User: The target is the Restriction endonuclease type IV Mrr domain-containing protein from Campylobacterales, possibly one domain of it: MLFESDVISSVCDFLKNYDFEIVQQLNENQKGDDIIAINKNFKIYIEAKGETSSKKTSNRFGKEFNTSQKKVHVSQALYRAIKMKEENNSLSGIALPETNAHKSLIEPIKKTLNEIGIEVFWVDSYGTVRVENFSKIF
The binder is a nanobody, and its starting sequence is: QVQLQESGGGLVQAGGSLRLSCAASGNIFSSGAMGWYRQAPGKEREFVAAISTSGSTLYADSVKGRFTISRDNAKNTVYLQMNSLKPEDTAVYYCASGGGIYWGQGTQVTVSS

In silico complex, binder last:
Amino acid sequence: MLFESDVISSVCDFLKNYDFEIVQQLNENQKGDDIIAINKNFKIYIEAKGETSSKKTSNRFGKEFNTSQKKVHVSQALYRAIKMKEENNSLSGIALPETNAHKSLIEPIKKTLNEIGIEVFWVDSYGTVRVENFSKIF
Amino acid sequence: QVQLQESGGGLVQAGGSLRLSCAASGNIFSSGAMGWYRQAPGKEREFVAAISTSGSTLYADSVKGRFTISRDNAKNTVYLQMNSLKPEDTAVYYCASGGGIYWGQGTQVTVSS
């Protein structure tokens, strides 16, 4: 099971392999864009979600989110990613644990995400990152 | 050993200028992007500006056109030139590396109206 911080860390490491340098890497207690990175050609904004609560003040710390919570989290990440793409004329995306629940939320809208240019980064339980690669940069 | 050290903060009137410096250890300086963040009382820390090892820059919208980030590779130092300062720019300014893996102690900038 992945905390949001695990998803963020894995994606940041993945981006470095594509010559991105990390400008911002937030933990779960900070607000703003979770990941901002730049390389010679591009800037990218990524919103990440985990599959378990990472707030230590929550009585649900370390407990897996239910299906309704995952849908809310994905919706929040998508709104933020679209806003960042609109405001910055940049690469933009979301990062999610590669679980059946998260894939089921994304699959019905995947064509639209491709058309509007919102990338999807998948992080498996080993920290390996797979990207839908709509931009063809990865 | 101190890895990041900010300097150059102070009190300035609105419309004025300040230049912040961040001296970094050489291996931190060369390992990735360097940046500036700020935190006003009662607010969350926010991104201000960053510069990559190749010199590519990124600015928060609130400071675009007023602030300029630069780097001196010979001195392992990053600068933030702050012009046309506003009271809203009042904050503790932090130097950071690696997107926030390493932080300095911060330097106070106060802009009086």
Where does the nanobody sit, and what holds it there?

Advisor: On a mixed patch of the target. Strands supply Glu21, Ile22, Val23, Gln24, Gln25, Ile36, Ile38, Asn39, Lys43 and Tyr45; loops supply Asn29, Gln30, Lys31 and Lys40. Every structure and binding change discussed here is a computational model's prediction, not an observation. Numbering runs sequentially along each chain, so it won't match standard antibody schemes.

In the nanobody's CDR3, Gly99 pairs backbone to backbone with target Ile22 and Gln25. The backbones of Ala33 (CDR1) and Thr53 (CDR2) each hydrogen-bond to Glu21, and Thr53 also packs there. Ala50 and Phe47 pack on Val23, while Ser52 and Leu58 pack on Ile38. From the framework, the side chains of Tyr37 and Glu44 hydrogen-bond to the backbones of Val23 and Lys31.

User: Step 1 is G99A, in CDR3. Should G99A be avoided?

Advisor: Yes, predicted binding drops sharply, and the starting design remains the incumbent. Gly99 had its backbone pairing with target Ile22 and Gln25; with alanine, the model settles on no trustworthy pose, so there are no new contacts to read. Even a methyl group may be too large where the loop runs this close to the target.

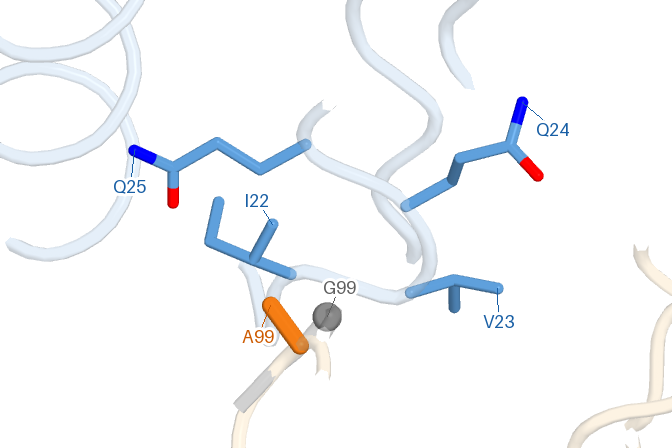
Close-up of G99A, with the old side chain in gray, the new one in orange, and target residues Ile22, Val23, Gln24 and Gln25 in blue. In every panel, a dashed line is a polar contact in that particular model; the text counts only contacts that most of the models share.

User: Step 2 moves one residue back in CDR3, to G98N. Does G98N improve binding to the target?

Advisor: Yes, the model predicts a better binder, and G98N joins the incumbent. Gly98 only grazed target Ile22 and Gln25, whereas the backbone of Asn98 hydrogen-bonds to Gln25. That added bond probably contributes to the gain. It comes from the backbone, though, so the contacts don't show what asparagine's own side chain adds.

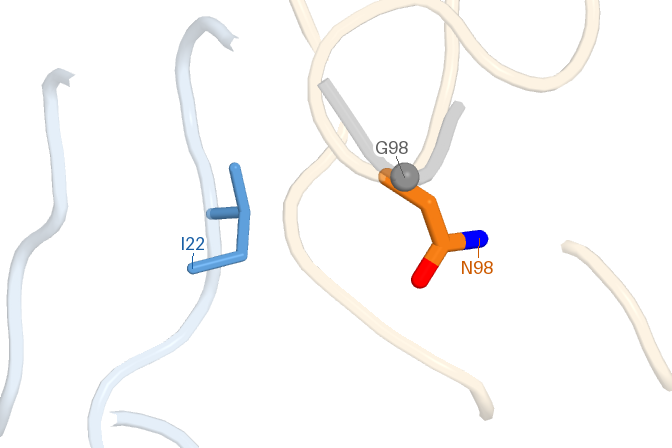
Close-up of G98N beside target residue Ile22.

User: Step 3 is I101Q, near the end of CDR3. Which better describes the I101Q variant: a stronger binder than the incumbent, or a weaker one?

Advisor: A weaker one, by prediction, so the incumbent keeps Ile101. That isoleucine packed on target Gln25; Gln101 makes no lasting contact with the target. The Asn98 backbone bond to Gln25 disappears too, and the nanobody's Asp61 ends up near the target's Glu87, a like charge. Polar glutamine is probably a poor substitute for isoleucine's hydrophobic packing.

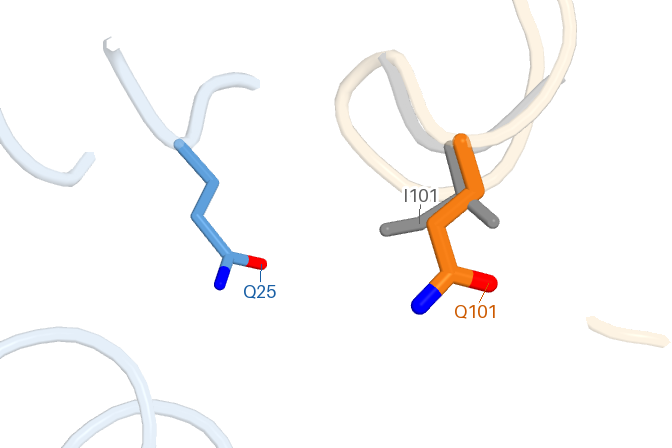
Close-up of I101Q beside target residue Gln25.

User: Step 4 is S56Y, in CDR2. Does S56Y improve binding, or is it a liability?

Advisor: Neither; it's predicted to be about neutral, and the incumbent keeps Ser56. The serine lay at the margin, just reaching target Ile38, Asn39 and Lys40. Tyr56 packs on Lys40, yet the extra contact brings no predicted gain. Stacking against a charged, mobile lysine may simply be worth little here.

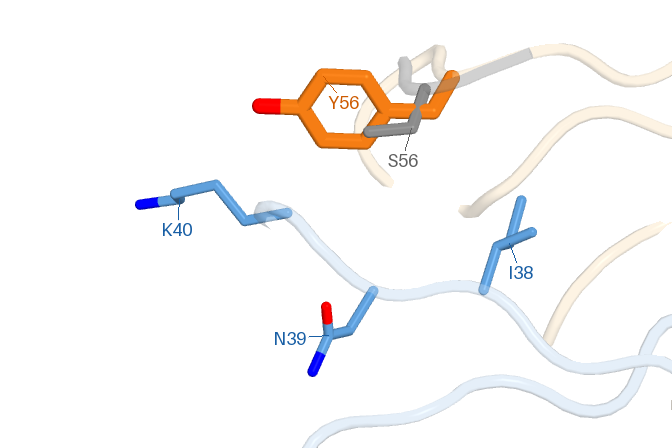
Close-up of S56Y beside target residues Ile38, Asn39 and Lys40.

User: Step 5 puts isoleucine at the same position. Should S56I be avoided?

Advisor: No, it's predicted to boost binding, and the incumbent now carries S56I with G98N. Where Ser56 made only marginal contact, Ile56 packs on both Ile38 and Lys40 of the target. Tyrosine packed on Lys40 alone, so the likely difference is hydrophobic contact with Ile38.

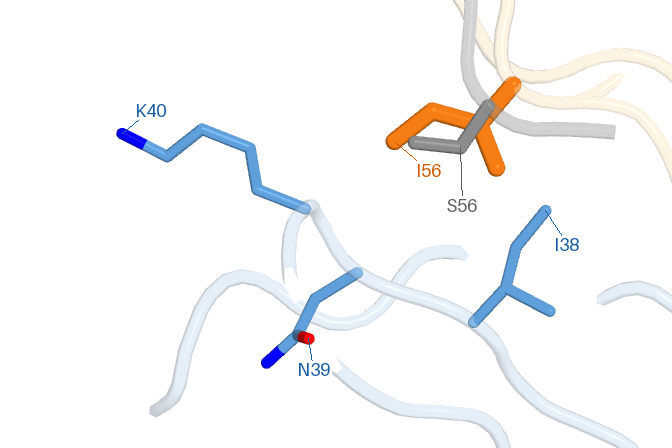
Close-up of S56I beside target residues Ile38, Asn39 and Lys40.

User: Step 6 makes two edits together, I56L/G99V, in CDR2 and CDR3. Does I56L/G99V improve binding to the target?

Advisor: No, it makes predicted binding much worse, and the incumbent is unchanged. Ile56 had been packing on target Ile38 and Lys40, and Gly99 pairing with Ile22 and Gln25; the double variant has no reliable pose. The pair can't be separated here, but valine is bulkier than the alanine that already failed in the model at 99, so G99V is a reasonable suspect. I56L remains untested on its own.

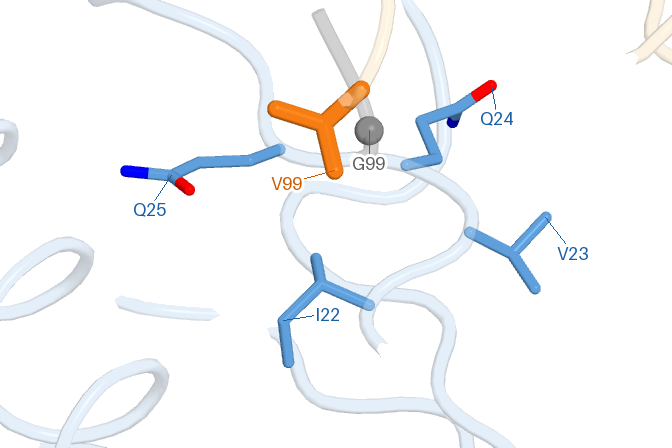
Close-up of the G99V half of I56L/G99V, beside target residues Ile22, Val23, Gln24 and Gln25.

User: Step 7 is L58F, at the edge of CDR2. Which better describes the L58F variant: a stronger binder than the incumbent, or a weaker one?

Advisor: A weaker one, according to the model, so Leu58 stays. In the incumbent, Leu58 lightly touches target Val23, Ile36, Ile38, Lys43 and Tyr45. Phe58 packs more fully, on Val23, Ile38 and Lys43, and Tyr37 gains a hydrogen bond to Gln24. In exchange, Ala33 loses its backbone bond to Glu21, and Phe47 and Ala50 lose their packing on Val23. The larger ring probably improves its own contacts at its neighbors' expense.

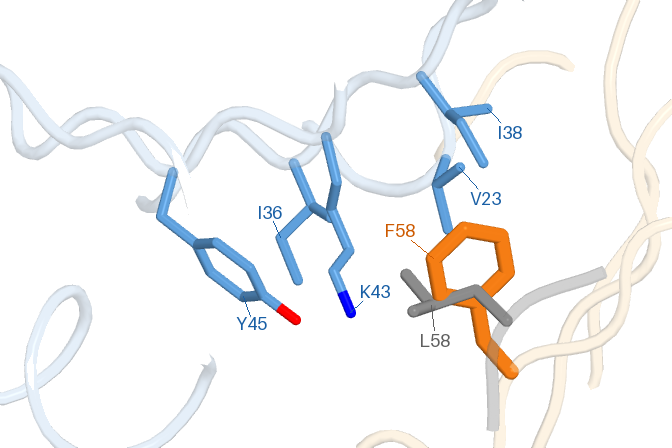
Close-up of L58F beside target residues Val23, Ile36, Ile38, Lys43 and Tyr45.

User: Step 8 pairs CDR2 with CDR3 again: S54T/G99S. Does S54T/G99S improve binding, or is it a liability?

Advisor: It's a liability, with a large predicted loss, and the incumbent stands. Ser54 had only a slight contact with target Glu21, while Gly99 held the backbone pairing with Ile22 and Gln25. No dependable pose emerges for the double variant. Its effects can't be divided, though a side chain at 99 again coincides with a collapse in predicted binding.

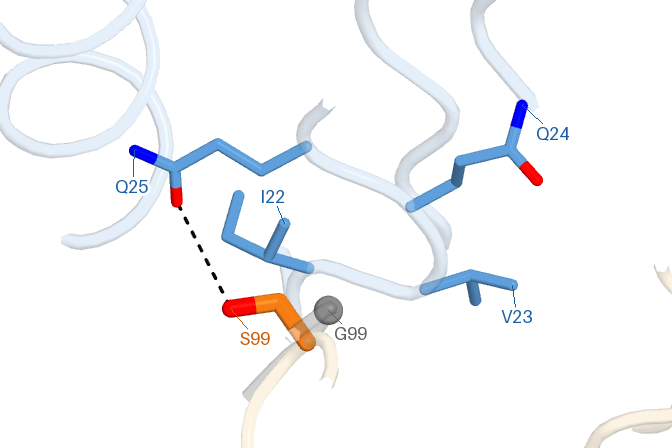
Close-up of the G99S half of S54T/G99S, beside target residues Ile22, Val23, Gln24 and Gln25.

User: Step 9 tries a large aromatic residue at 99. Should G99F be avoided?

Advisor: Yes, predicted binding falls steeply, and the incumbent keeps Gly99. The glycine's backbone pairing with target Ile22 and Gln25 has no confirmed replacement, since the model can't place the variant convincingly. Size is the likely problem, as phenylalanine is far bulkier than the alanine of step 1.

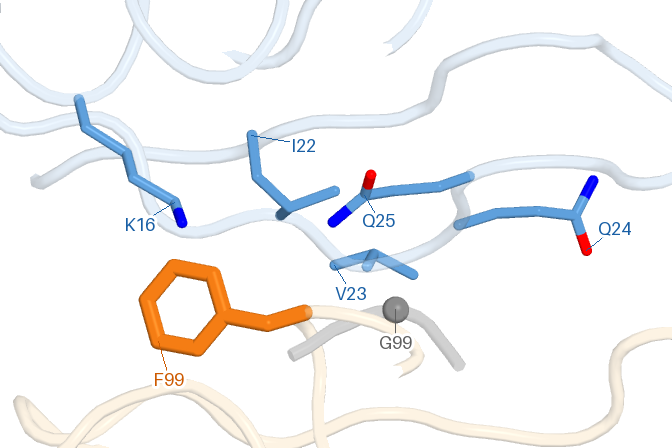
Close-up of G99F, laid onto the earlier design's pose, beside target residues Lys16, Ile22, Val23, Gln24 and Gln25.

User: Step 10 returns to position 98, with N98Y. Does N98Y improve binding to the target?

Advisor: No, it makes predicted binding much worse, so Asn98 stays in the incumbent. Its backbone had been hydrogen-bonded to target Gln25, and the tyrosine variant yields no pose worth reading. Tyrosine's bulk may be hard to fit at this point in the loop, but without a pose that's only an inference.

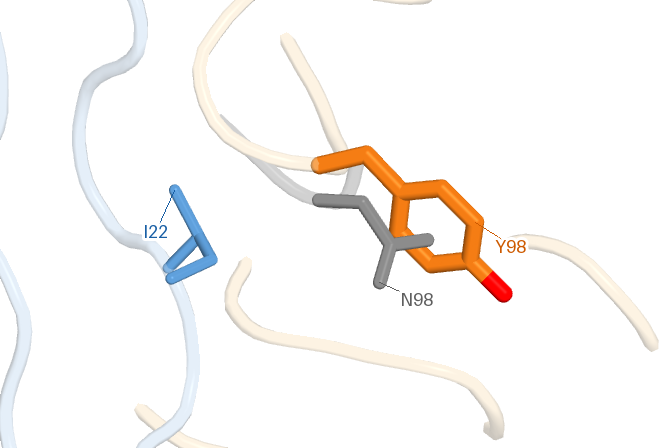
Close-up of N98Y beside target residue Ile22.

User: Step 11 enlarges two alanines, one in CDR1 and one in CDR2: A33I/A50I. Which better describes the A33I/A50I variant: a stronger binder than the incumbent, or a weaker one?

Advisor: A weaker one, by a wide predicted margin; the incumbent keeps both alanines. Ala33 offered its backbone to target Glu21, and Ala50 packed on Val23. With two isoleucines, the model finds no credible arrangement. Crowding is the likely cause, but this pair can't show which residue matters more.

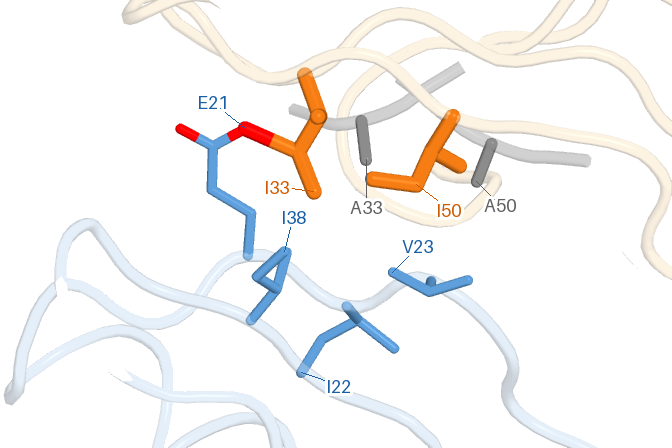
Close-up of A33I/A50I beside target residues Glu21, Ile22, Val23 and Ile38.

User: Step 12 places a long, positively charged side chain at 99. Does G99R improve binding, or is it a liability?

Advisor: It's a liability, again with a large predicted loss, and the incumbent is unchanged. Gly99's backbone pairing with target Ile22 and Gln25 gives way to a variant with no pose to trust. Arginine's length probably hurts for the same reason as the other side chains: there seems to be little room here.

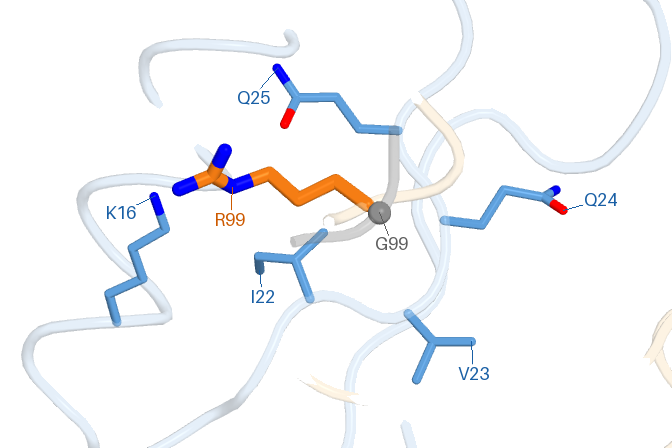
Close-up of G99R beside target residues Lys16, Ile22, Val23, Gln24 and Gln25.

User: Step 13 is G32P, in CDR1. Should G32P be avoided?

Advisor: Yes, predicted binding drops heavily, and Gly32 stays in the incumbent. The contacts don't explain why. Both Gly32 and Pro32 merely graze target Glu21, and the variant even gains some contacts: Tyr37 hydrogen-bonds to and packs on Gln24, and Leu58 packs on Lys43.

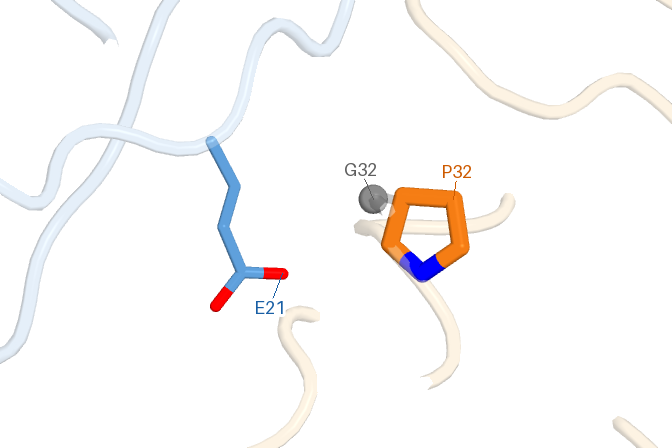
Close-up of G32P beside target residue Glu21.

User: Step 14 changes Ala33 alone, to tryptophan. Does A33W improve binding to the target?

Advisor: No, it makes predicted binding far worse, and the incumbent keeps Ala33. The alanine's backbone bond to target Glu21 is the contact at stake, and the model offers no firm pose with tryptophan. So large a side chain probably can't fit where alanine sits close to the target.

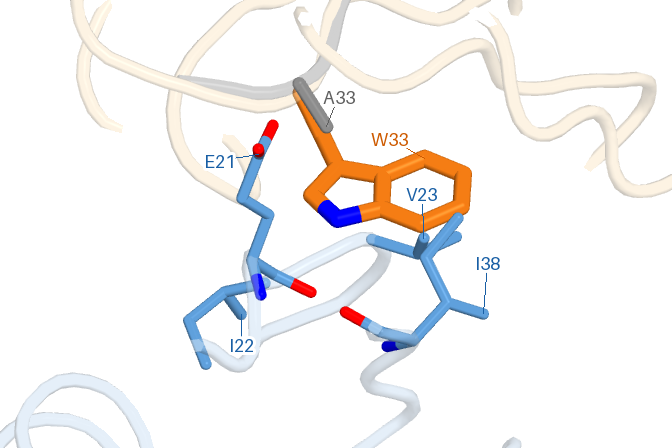
Close-up of A33W, laid onto the earlier design's pose, beside target residues Glu21, Ile22, Val23 and Ile38.

User: Step 15 changes two CDR2 serines: S52T/S54L. Which better describes the S52T/S54L variant: a stronger binder than the incumbent, or a weaker one?

Advisor: A stronger binder, the model predicts, and both edits enter the incumbent. Ser52 packed on target Ile38; Thr52 packs on Ile38 and Glu21. Ser54 just touched Glu21, and Leu54 makes similarly light contact with Glu21 and Lys40. Threonine's extra methyl may help, but the edits came together, so neither can claim the gain.

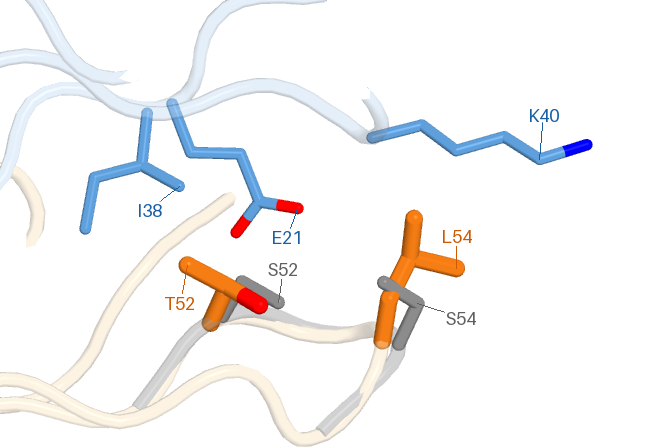
Close-up of S52T/S54L beside target residues Glu21, Ile38 and Lys40.

User: Step 16 is another CDR3 pair, G99T/I101L. Does G99T/I101L improve binding, or is it a liability?

Advisor: It's a liability, with a large predicted loss, so the incumbent holds. Thr99 packs on target Ile22 and Gln25 and hydrogen-bonds to Gln25, but the backbone pairing Gly99 made is gone. Leu101 loses Ile101's steady packing on Gln25, and the Asn98 backbone bond to Gln25 vanishes. Ala33 gains packing on Val23 and Tyr37 a bond to Gln24, which evidently doesn't compensate in the model. The two edits' shares can't be separated.

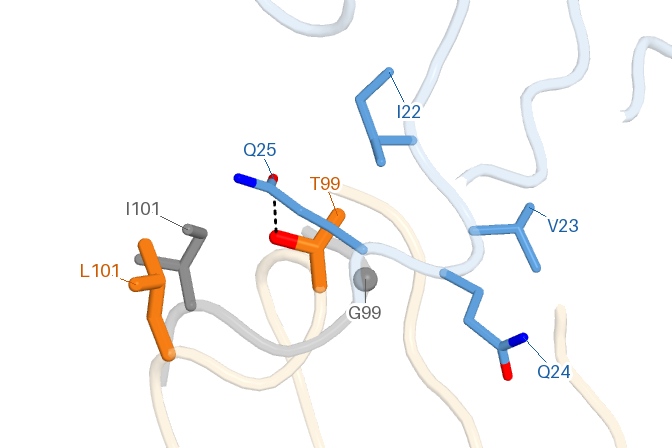
Close-up of G99T/I101L beside target residues Ile22, Val23, Gln24 and Gln25.

User: Which design finishes as the best?

Advisor: The one from step 15, which carries G98N, S56I and S52T/S54L. It's predicted to bind far better than the start, and the model is confident of its interface. Its sequence is: QVQLQESGGGLVQAGGSLRLSCAASGNIFSSGAMGWYRQAPGKEREFVAAITTLGITLYADSVKGRFTISRDNAKNTVYLQMNSLKPEDTAVYYCASNGGIYWGQGTQVTVSS

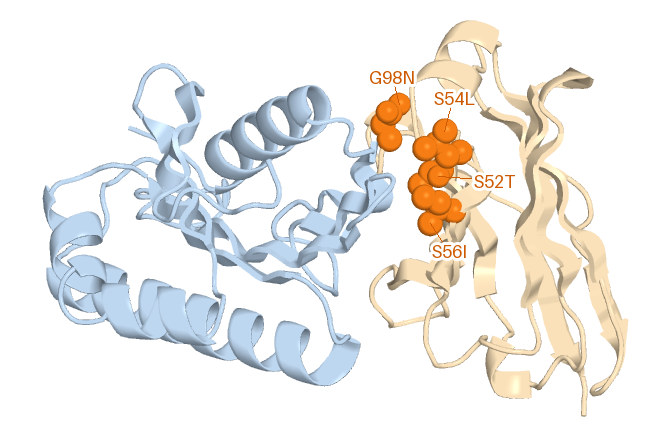
The whole final complex, with the target in pale blue, the nanobody in pale orange, and the side chains that differ from the start as orange spheres.

User: What does this target want from a binder?

Advisor: The predictions favor a close backbone fit along Ile22 to Gln25, with hydrophobic contacts around it. Position 99 should stay glycine: every replacement tried there, alone or in a pair, came with a large predicted loss. At 98, asparagine is favored over glycine, and tyrosine is best avoided. Isoleucine suits 101, where glutamine weakened predicted binding; leucine is doubtful, having been tried only alongside G99T.

Near Glu21 and Val23, position 33 favors a small residue such as alanine. Ala50 probably does too, though it was enlarged only together with Ala33. Gly32 is better not swapped for proline, for reasons the contacts leave open.

Toward Ile38, isoleucine at 56 is favored over serine or tyrosine, and leucine at 58 over phenylalanine. Threonine at 52 and leucine at 54 are favored as a pair, their separate merits unknown. Thr53, Tyr37, Phe47 and Glu44 also contact the target in the final model, but they were never varied, so keeping them is the cautious choice. Overall, the predictions warn against bulk where the nanobody's backbone meets the strand, and against new contacts that cost established ones.